# Editing a minibinder against RcsF

Our target is the RcsF protein from Pseudidiomarina: MKSLSLVAVLFIIAGCATNQSPVNEVDIAAAETVEFMRPYELSRNDVSFVSLGRVQGESCQANVFSNKPTQQEALLRMKVAAAELGANRLILRRCQQDQTDECRARWICTGDAHQSQPLH

We start from this minibinder: ESMKERFYRLLKEQGNERLLKIFKRLIKRMKEREERKKKSENPDYYDWEEDISGIMLEKMLEILEKQAQ

Predicted structure:
């Protein structure tokens, strides 16, 4: 089927500057190293935790022609942000939908990044 | 042919060792998460982790299929 060039042309036109790059291999590799955990896990005696701070991830629809935001993308991008701090554990605080000047529609998630190490 | 077998076949044909390494780690994490879910008092907490893992698998397959032509 040979309409790929028409799709490519439409994709190029719709490629006006957006706030977010597509999820790529580097993002997947980073996100894969981070696992969500429940807050009560901070009290484990067989693991130490170091708090690395608050992180966010968002999924933004810049205009009506862009893909709709998803909670799953926001969560994935929050894992990426946590991985950039060196975290391997993440406590989800909340996810919500809203709008901003840059995003016609947005999912945004926030969480607390931690690094865990087994106690010796 | 299952999705796992298709993924390995495509990786083998393309020789993309970086994606193979990522895929193996993701599968390992998914298995570990499933074991923790069996032991958890609140297993629903893990359902959205499975959703994210699914999206990561879809993106990796998409990348491989583009490379395979």
């Amino acid at each position: 089927m040979k309409s790929l060039s028409l799709v490519a042309v439409l994709f190029i036109i719709a490629g006006c500057a957006t706030n977010q790059s597509p999820v790529n291999e580097v993002d997947i590799a980073a996100a894969e190293t981070v696992e969500f955990m429940r807050p009560y896990e901070l009290s484990r005696n067989d693991v130490s935790f170091v708090s690395l701070g608050r992180v966010q991830g968002e999924s933004c629809q810049a205009n009506v022609f862009s893909n709709k935001p998803t909670q799953q993308e926001a969560l994935l991008r929050m894992k990426v942000a946590a991985a950039e701090l060196g975290a391997n554990r993440l406590i989800l605080r909340r996810c919500q939908q809203d709008q901003t000047d840059e995003c016609r529609a947005r999912w945004i998630c926030t969480g607390d990044a931690h690094q865990s190490q087994p106690l010796h | 042919e299952s999705m796992k077998e298709r993924f390995y076949r495509l990786l083998k044909e393309q020789g993309n060792e970086r994606l193979l390494k990522i895929f193996k780690r993701l599968i390992k994490r998914m298995k570990e998460r499933e074991e923790r879910k069996k032991k958890s008092e609140n297993p629903d907490y893990y359902d959205w982790e499975e959703d994210i893992s699914g999206i990561m698998l879809e993106k990796m397959l998409e990348i491989l299929e583009k490379q395979a032509q």

Whatever I say about structures and binding comes from computer prediction, not from measurement at the bench.

## Tyrosine 45 to aspartate, glutamate 49 to phenylalanine

With this opening pair of binder edits, predicted binding is essentially unchanged. Tyr45, in a binder loop, lies against the target's Phe36, Met37 and Arg38, while aspartate keeps only Arg38. On the binder's third helix, Glu49 hydrogen-bonds to the Phe36 backbone and forms a salt bridge with target Lys79. Phenylalanine gives up both links but rests on target Phe36, Arg38 and Leu92, which may compensate. The starting sequence remains our working design.

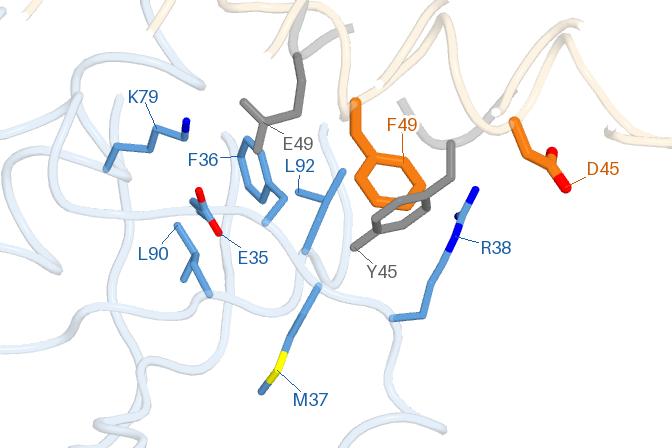
Tyrosine 45 to aspartate and glutamate 49 to phenylalanine, with old side chains gray, new ones orange, and target residues including Phe36, Arg38 and Lys79 blue. Each close-up shows one of several predicted models, with close polar atoms joined by dashes; a bond that most other predictions lack is treated as absent in the text.

## Isoleucine 52 to methionine

Methionine here also leaves predicted binding about the same. From the third helix, Ile52 touches the target's Phe36, Leu75, Leu76 and Lys79. Methionine keeps all but Phe36, so another hydrophobic side chain seems acceptable, although binder Tyr45 loses some contacts. We keep isoleucine.

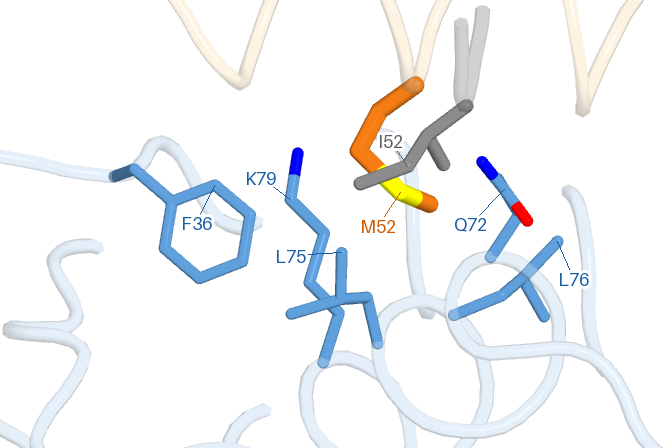
Isoleucine 52 to methionine, among target Phe36, Leu75, Leu76 and Lys79.

## Arginine 18 to leucine

Moving to the binder's second helix, we find predicted binding unchanged by leucine. Arg18 only grazes target Glu25. Leucine settles against it, but a nonpolar group probably gains little beside a carboxylate, and the edit is dropped.

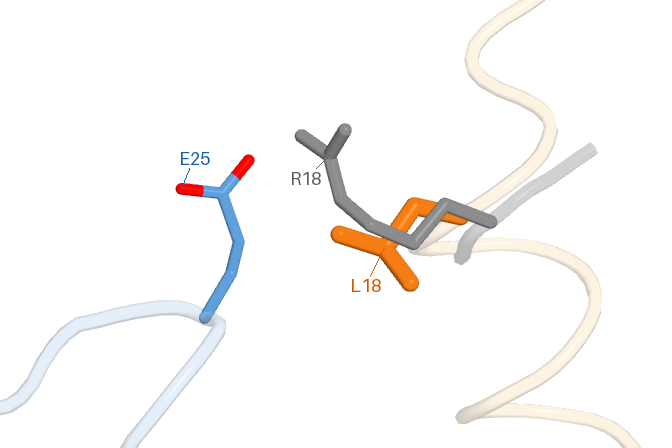
Arginine 18 to leucine, beside target Glu25.

## Tyrosine 45 to valine, lysine 59 to aspartate

Together these edits reduce predicted binding, and neither is kept. Valine removes the ring lying along target Phe36, Met37 and Arg38, while aspartate reverses a third-helix charge at the fringe of target Ile28. The variant cannot be placed reliably on the target, and we cannot apportion the blame.

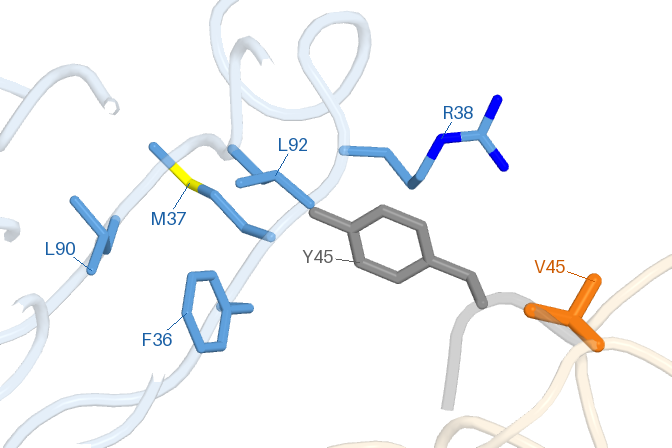
Tyrosine 45 to valine, overlaid on the earlier design's pose near target Phe36, Met37 and Arg38.

## Glutamate 49 to histidine, isoleucine 63 to histidine

Predicted binding is reduced with these two histidines on the third helix. The binder gives up the carboxylate that pairs with target Lys79 and the isoleucine that leans on target Glu25. Either loss could matter, but the modelled complex is too uncertain to show what the histidines do. The working design stands.

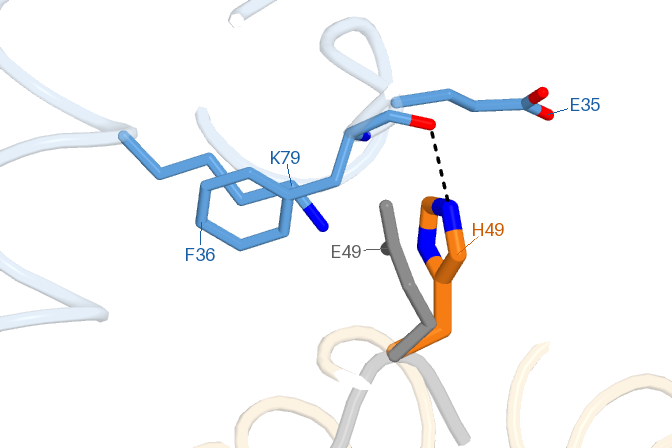
Glutamate 49 to histidine, with target Glu35, Phe36 and Lys79.

## Arginine 25 to methionine, glutamate 49 to arginine

This round, too, reduces predicted binding. Both original residues form salt bridges: Arg25, on the second helix, with target Glu32, and Glu49 with target Lys79. Methionine has no charge to offer, and arginine might repel Lys79, though without a dependable structure that is only inference. We discard both edits.

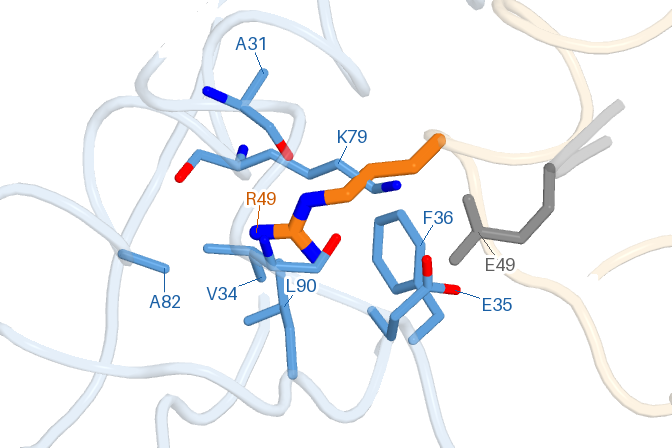
Glutamate 49 to arginine, overlaid on the earlier design's pose near target Glu35, Phe36 and Lys79.

## Arginine 33 to asparagine

Asparagine makes no appreciable difference to predicted binding. Arg33, on the second helix, pairs with target Glu35 but also sits near the positive target Lys79. Asparagine makes no lasting contact, so an attraction and a repulsion disappear together, and binder Arg29 picks up Glu35. These effects may cancel. Arginine stays.

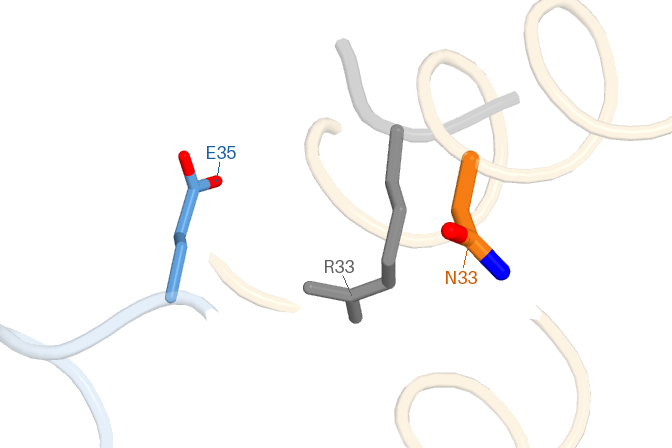
Arginine 33 to asparagine, near target Glu35.

## Glutamate 49 to aspartate

Shortening this binder side chain by one carbon improves predicted binding. Aspartate does what glutamate does, touching target Phe36, hydrogen-bonding to its backbone and pairing with target Lys79. Elsewhere, binder Arg29 adds contacts with target Glu32 and Glu35, while binder Tyr45 lets go of target Phe36 and Met37. Perhaps the shorter, less flexible acid holds the same partners at a lower cost, but the contacts alone don't settle it. Asp49 enters the working design.

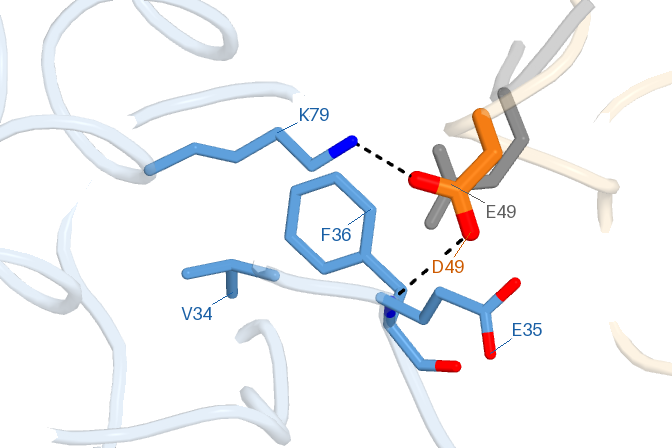
Glutamate 49 to aspartate, with target Phe36 and Lys79.

## Leucine 19 to alanine, arginine 33 to glutamate

Predicted binding is sharply reduced by these second-helix edits. Alanine trims a side chain that rests on target Glu25, and glutamate puts a negative charge where arginine pairs with target Glu35. Since the neutral Asn33 is tolerated, repulsion or lost packing seems likelier than the missing salt bridge alone. No trustworthy complex emerges to tell us, and we keep neither edit.

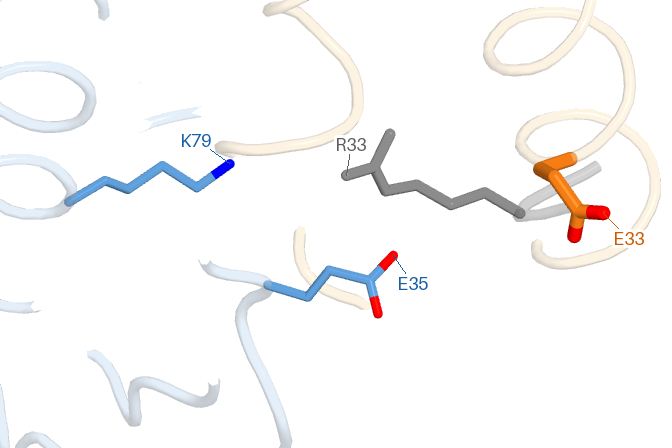
Arginine 33 to glutamate, overlaid on the earlier design's pose near target Glu35 and Lys79.

## Tyrosine 45 to glutamate

Back in the binder's loop, glutamate gives improved predicted binding. In the working design, Tyr45 now touches only target Arg38. Glutamate keeps that contact, adds a salt bridge to it, and also touches and hydrogen-bonds to target Tyr40. Next door, binder Tyr46 gains a backbone hydrogen bond with Arg38. Matching the arginine's charge plausibly explains the gain, and we carry Glu45 forward.

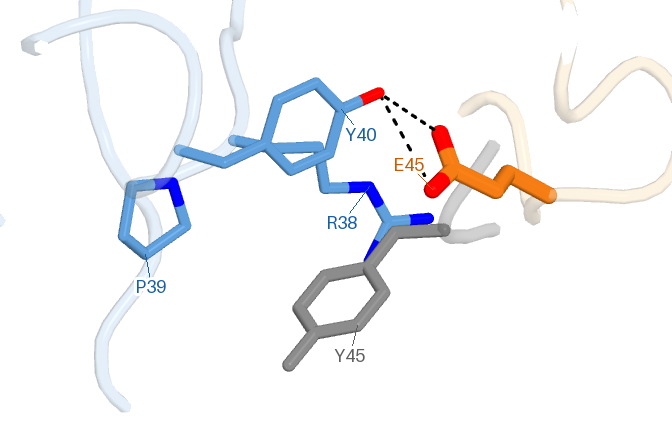
Tyrosine 45 to glutamate, beside target Arg38, Pro39 and Tyr40.

## Arginine 18 to lysine

Exchanging one positive residue for another leaves predicted binding effectively unchanged. By now binder Arg18 forms a salt bridge with target Glu25, whereas lysine finds no stable partner. That bridge apparently contributes little. The working design retains arginine.

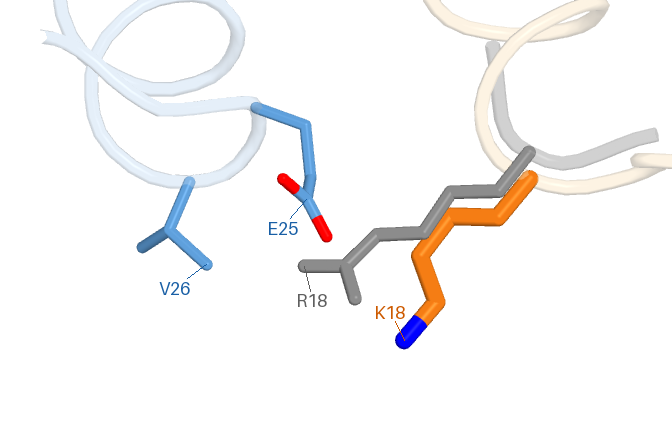
Arginine 18 to lysine, near target Glu25 and Val26.

## Isoleucine 22 to alanine, arginine 36 to lysine

For this second-helix pair, the result is reduced predicted binding. Alanine still touches target Ala29, as isoleucine does, but lysine fails to keep arginine's salt bridge with target Glu35. The binder's Arg25 and Arg29 also lose their bridges to target Glu32, suggesting that the helix sits less well. Either edit could be responsible, and both are set aside.

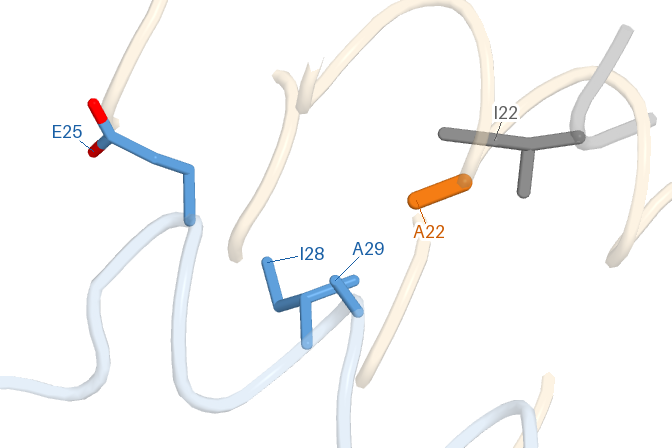
Isoleucine 22 to alanine, facing target Glu25, Ile28 and Ala29.

## Methionine 56 to alanine

On its own, this edit greatly reduces predicted binding. Met56 stretches from the third helix to the target's Ile28, Ala31 and Leu76, a hydrophobic patch spanning two helices. Alanine reaches only Ile28, and again the binder's Arg25 and Arg29 lose their bridges to target Glu32. I read methionine as an anchor that also steadies the polar contacts nearby. It stays.

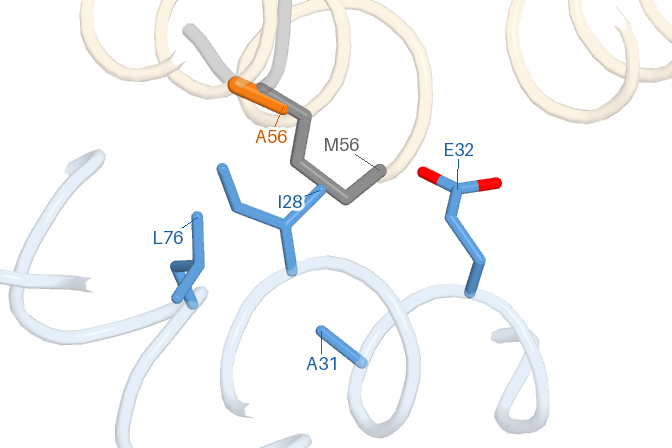
Methionine 56 to alanine, among target Ile28, Ala31, Glu32 and Leu76.

## Arginine 18 to lysine, aspartate 51 to isoleucine

Predicted binding holds level in this round. Lysine brushes target Glu25 without arginine's salt bridge. On the third helix, Asp51 has no consistent partner, and isoleucine only skims target Gln72. Both positions look peripheral in this design, and we adopt neither edit.

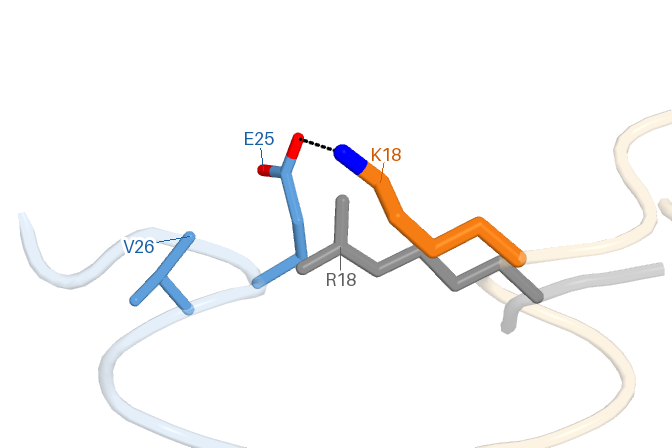
Arginine 18 to lysine, shown with target Glu25 and Val26.

## Arginine 29 to lysine, tryptophan 48 to proline

With lysine and proline in place, predicted binding is improved. Lys29, on the second helix, keeps arginine's salt bridge and backbone hydrogen bond to target Glu32 and also pairs with target Glu35. Pro48, early in the third helix, touches target Phe36, Leu75 and Leu92, just as the much larger tryptophan does.

Nearby, binder Tyr46 and Asp51 gain hydrogen bonds to target Gln71 and Gln72, respectively, although binder Arg36 loses target Glu35 and binder Glu45 loses target Tyr40. Proline often suits the first turn of a helix, but this round cannot separate the two edits. Both join the working design.

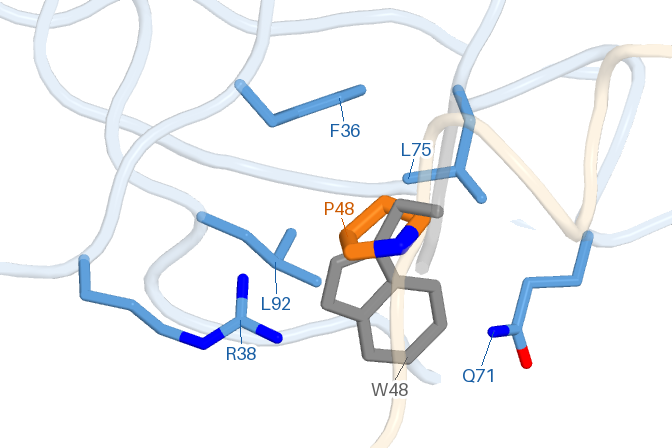
Tryptophan 48 to proline, near target Phe36, Gln71, Leu75 and Leu92.

## Aspartate 49 to leucine

Leucine brings a large reduction in predicted binding. It lies against target Phe36, Leu75 and Leu92, but cannot make aspartate's hydrogen bond to the Phe36 backbone or its salt bridge with target Lys79. The binder's Glu45 and Tyr46 also lose their hold on target Arg38.

Remember that phenylalanine at 49 is tolerated in the first round, alongside another edit and with the loop still on Arg38. The damage here may therefore reflect the loss of the wider polar network. We keep aspartate.

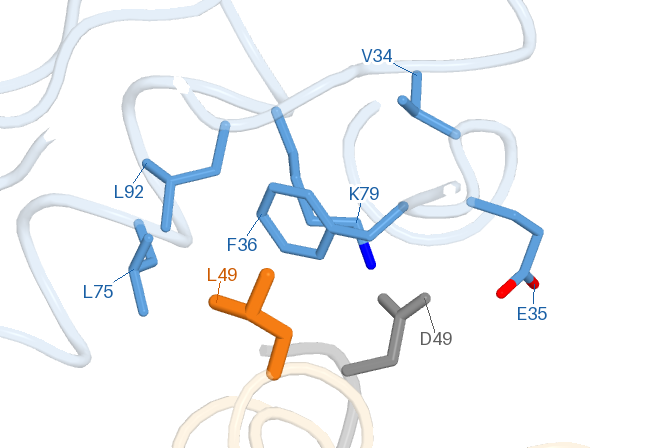
Aspartate 49 to leucine, among target Phe36, Leu75, Lys79 and Leu92.

## Phenylalanine 7 to isoleucine, isoleucine 55 to leucine

These two hydrophobic swaps improve predicted binding. Position 7, on the binder's first helix, has no persistent target contact before or after. On the third helix, Leu55 keeps isoleucine's contacts with target Gln72 and Glu73 and also reaches target Leu76. That extra packing is a plausible cause, though an effect of Ile7 within the binder cannot be excluded. Both are carried forward.

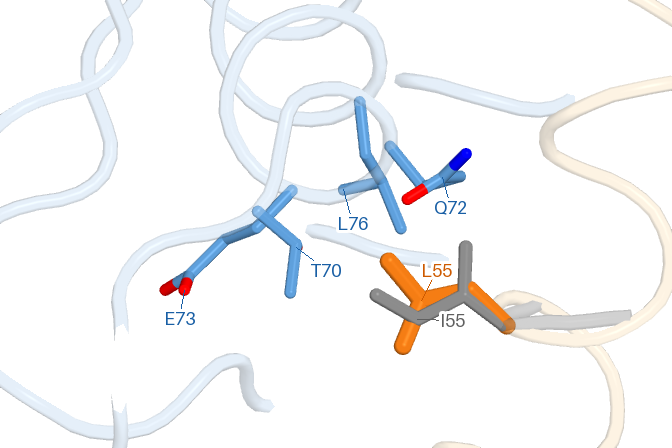
Isoleucine 55 to leucine, against target Gln72, Glu73 and Leu76.

## Proline 48 to tyrosine

Predicted binding is reduced when tyrosine takes this position. The ring keeps proline's contacts with target Phe36 and Leu75 and adds target Leu92, which proline no longer reaches. However, binder Tyr46 and Asp51 lose their hydrogen bonds to target Gln71 and Gln72. The added bulk seems to cost the neighbours more than it contributes, and proline remains.

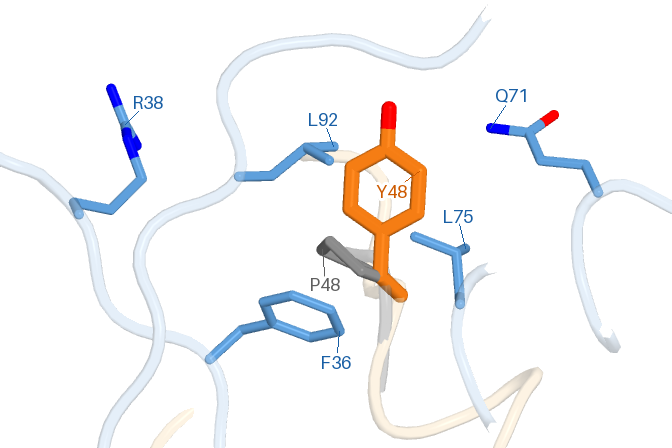
Proline 48 to tyrosine, near target Phe36, Gln71, Leu75 and Leu92.

## Proline 48 to tryptophan

Restoring tryptophan likewise reduces predicted binding, so the working design stands. Beyond proline's contacts, it touches target Gln71 and Leu92, yet the same hydrogen bonds from binder Tyr46 and Asp51 vanish. Because binder Lys29 stays in place, this round isolates proline's advantage over tryptophan. Touching more of the target is not always better.

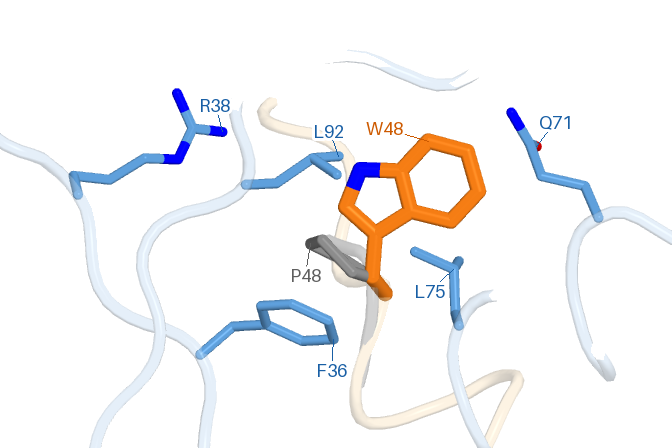
Proline 48 to tryptophan, with target Phe36, Gln71, Leu75 and Leu92.

## What this target wants from a binder

The best design overall has greatly improved predicted binding over the start, and a confidently modelled interface. It carries Ile7, Lys29, Glu45, Pro48, Asp49 and Leu55: ESMKERIYRLLKEQGNERLLKIFKRLIKKMKEREERKKKSENPDEYDPDEDISGLMLEKMLEILEKQAQ

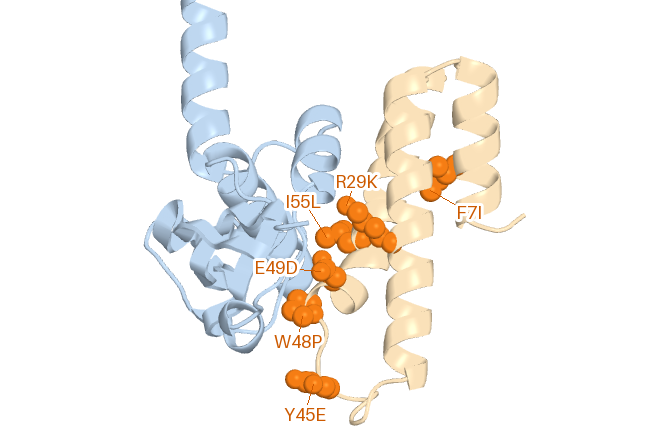
The whole final complex, with the target pale blue, the binder pale orange, and side chains that differ from the start as orange spheres.

The predictions favor a hydrophobic face on the binder's third helix. That means a long side chain such as Met56 across target Ile28, Ala31 and Leu76, and isoleucine or methionine at 52 against target Leu75. Leu55 also reaches Leu76, though it is tested only together with Ile7. Near the start of that helix, compact Pro48 does better than tyrosine or tryptophan, apparently by letting its neighbours hydrogen-bond to target Gln71 and Gln72.

Around this face, the predictions favor complementary charges. Binder position 49 does best as a short acid, linking the target's Phe36 backbone and Lys79, and position 45 as a glutamate facing target Arg38. The second helix offers the positive Arg25, Lys29 and Arg33 to target Glu32 and Glu35, with binder Leu19 and Ile22 providing packing. Binder position 18 is forgiving, and 33 accepts neutral asparagine.

The clearest things to avoid, as modelled, are alanine at 56, leucine at 49 and a large aromatic ring at 48. Paired edits also caution, less directly, against shrinking the second helix's hydrophobic side chains and against placing like charges opposite the target's Glu35 or Lys79.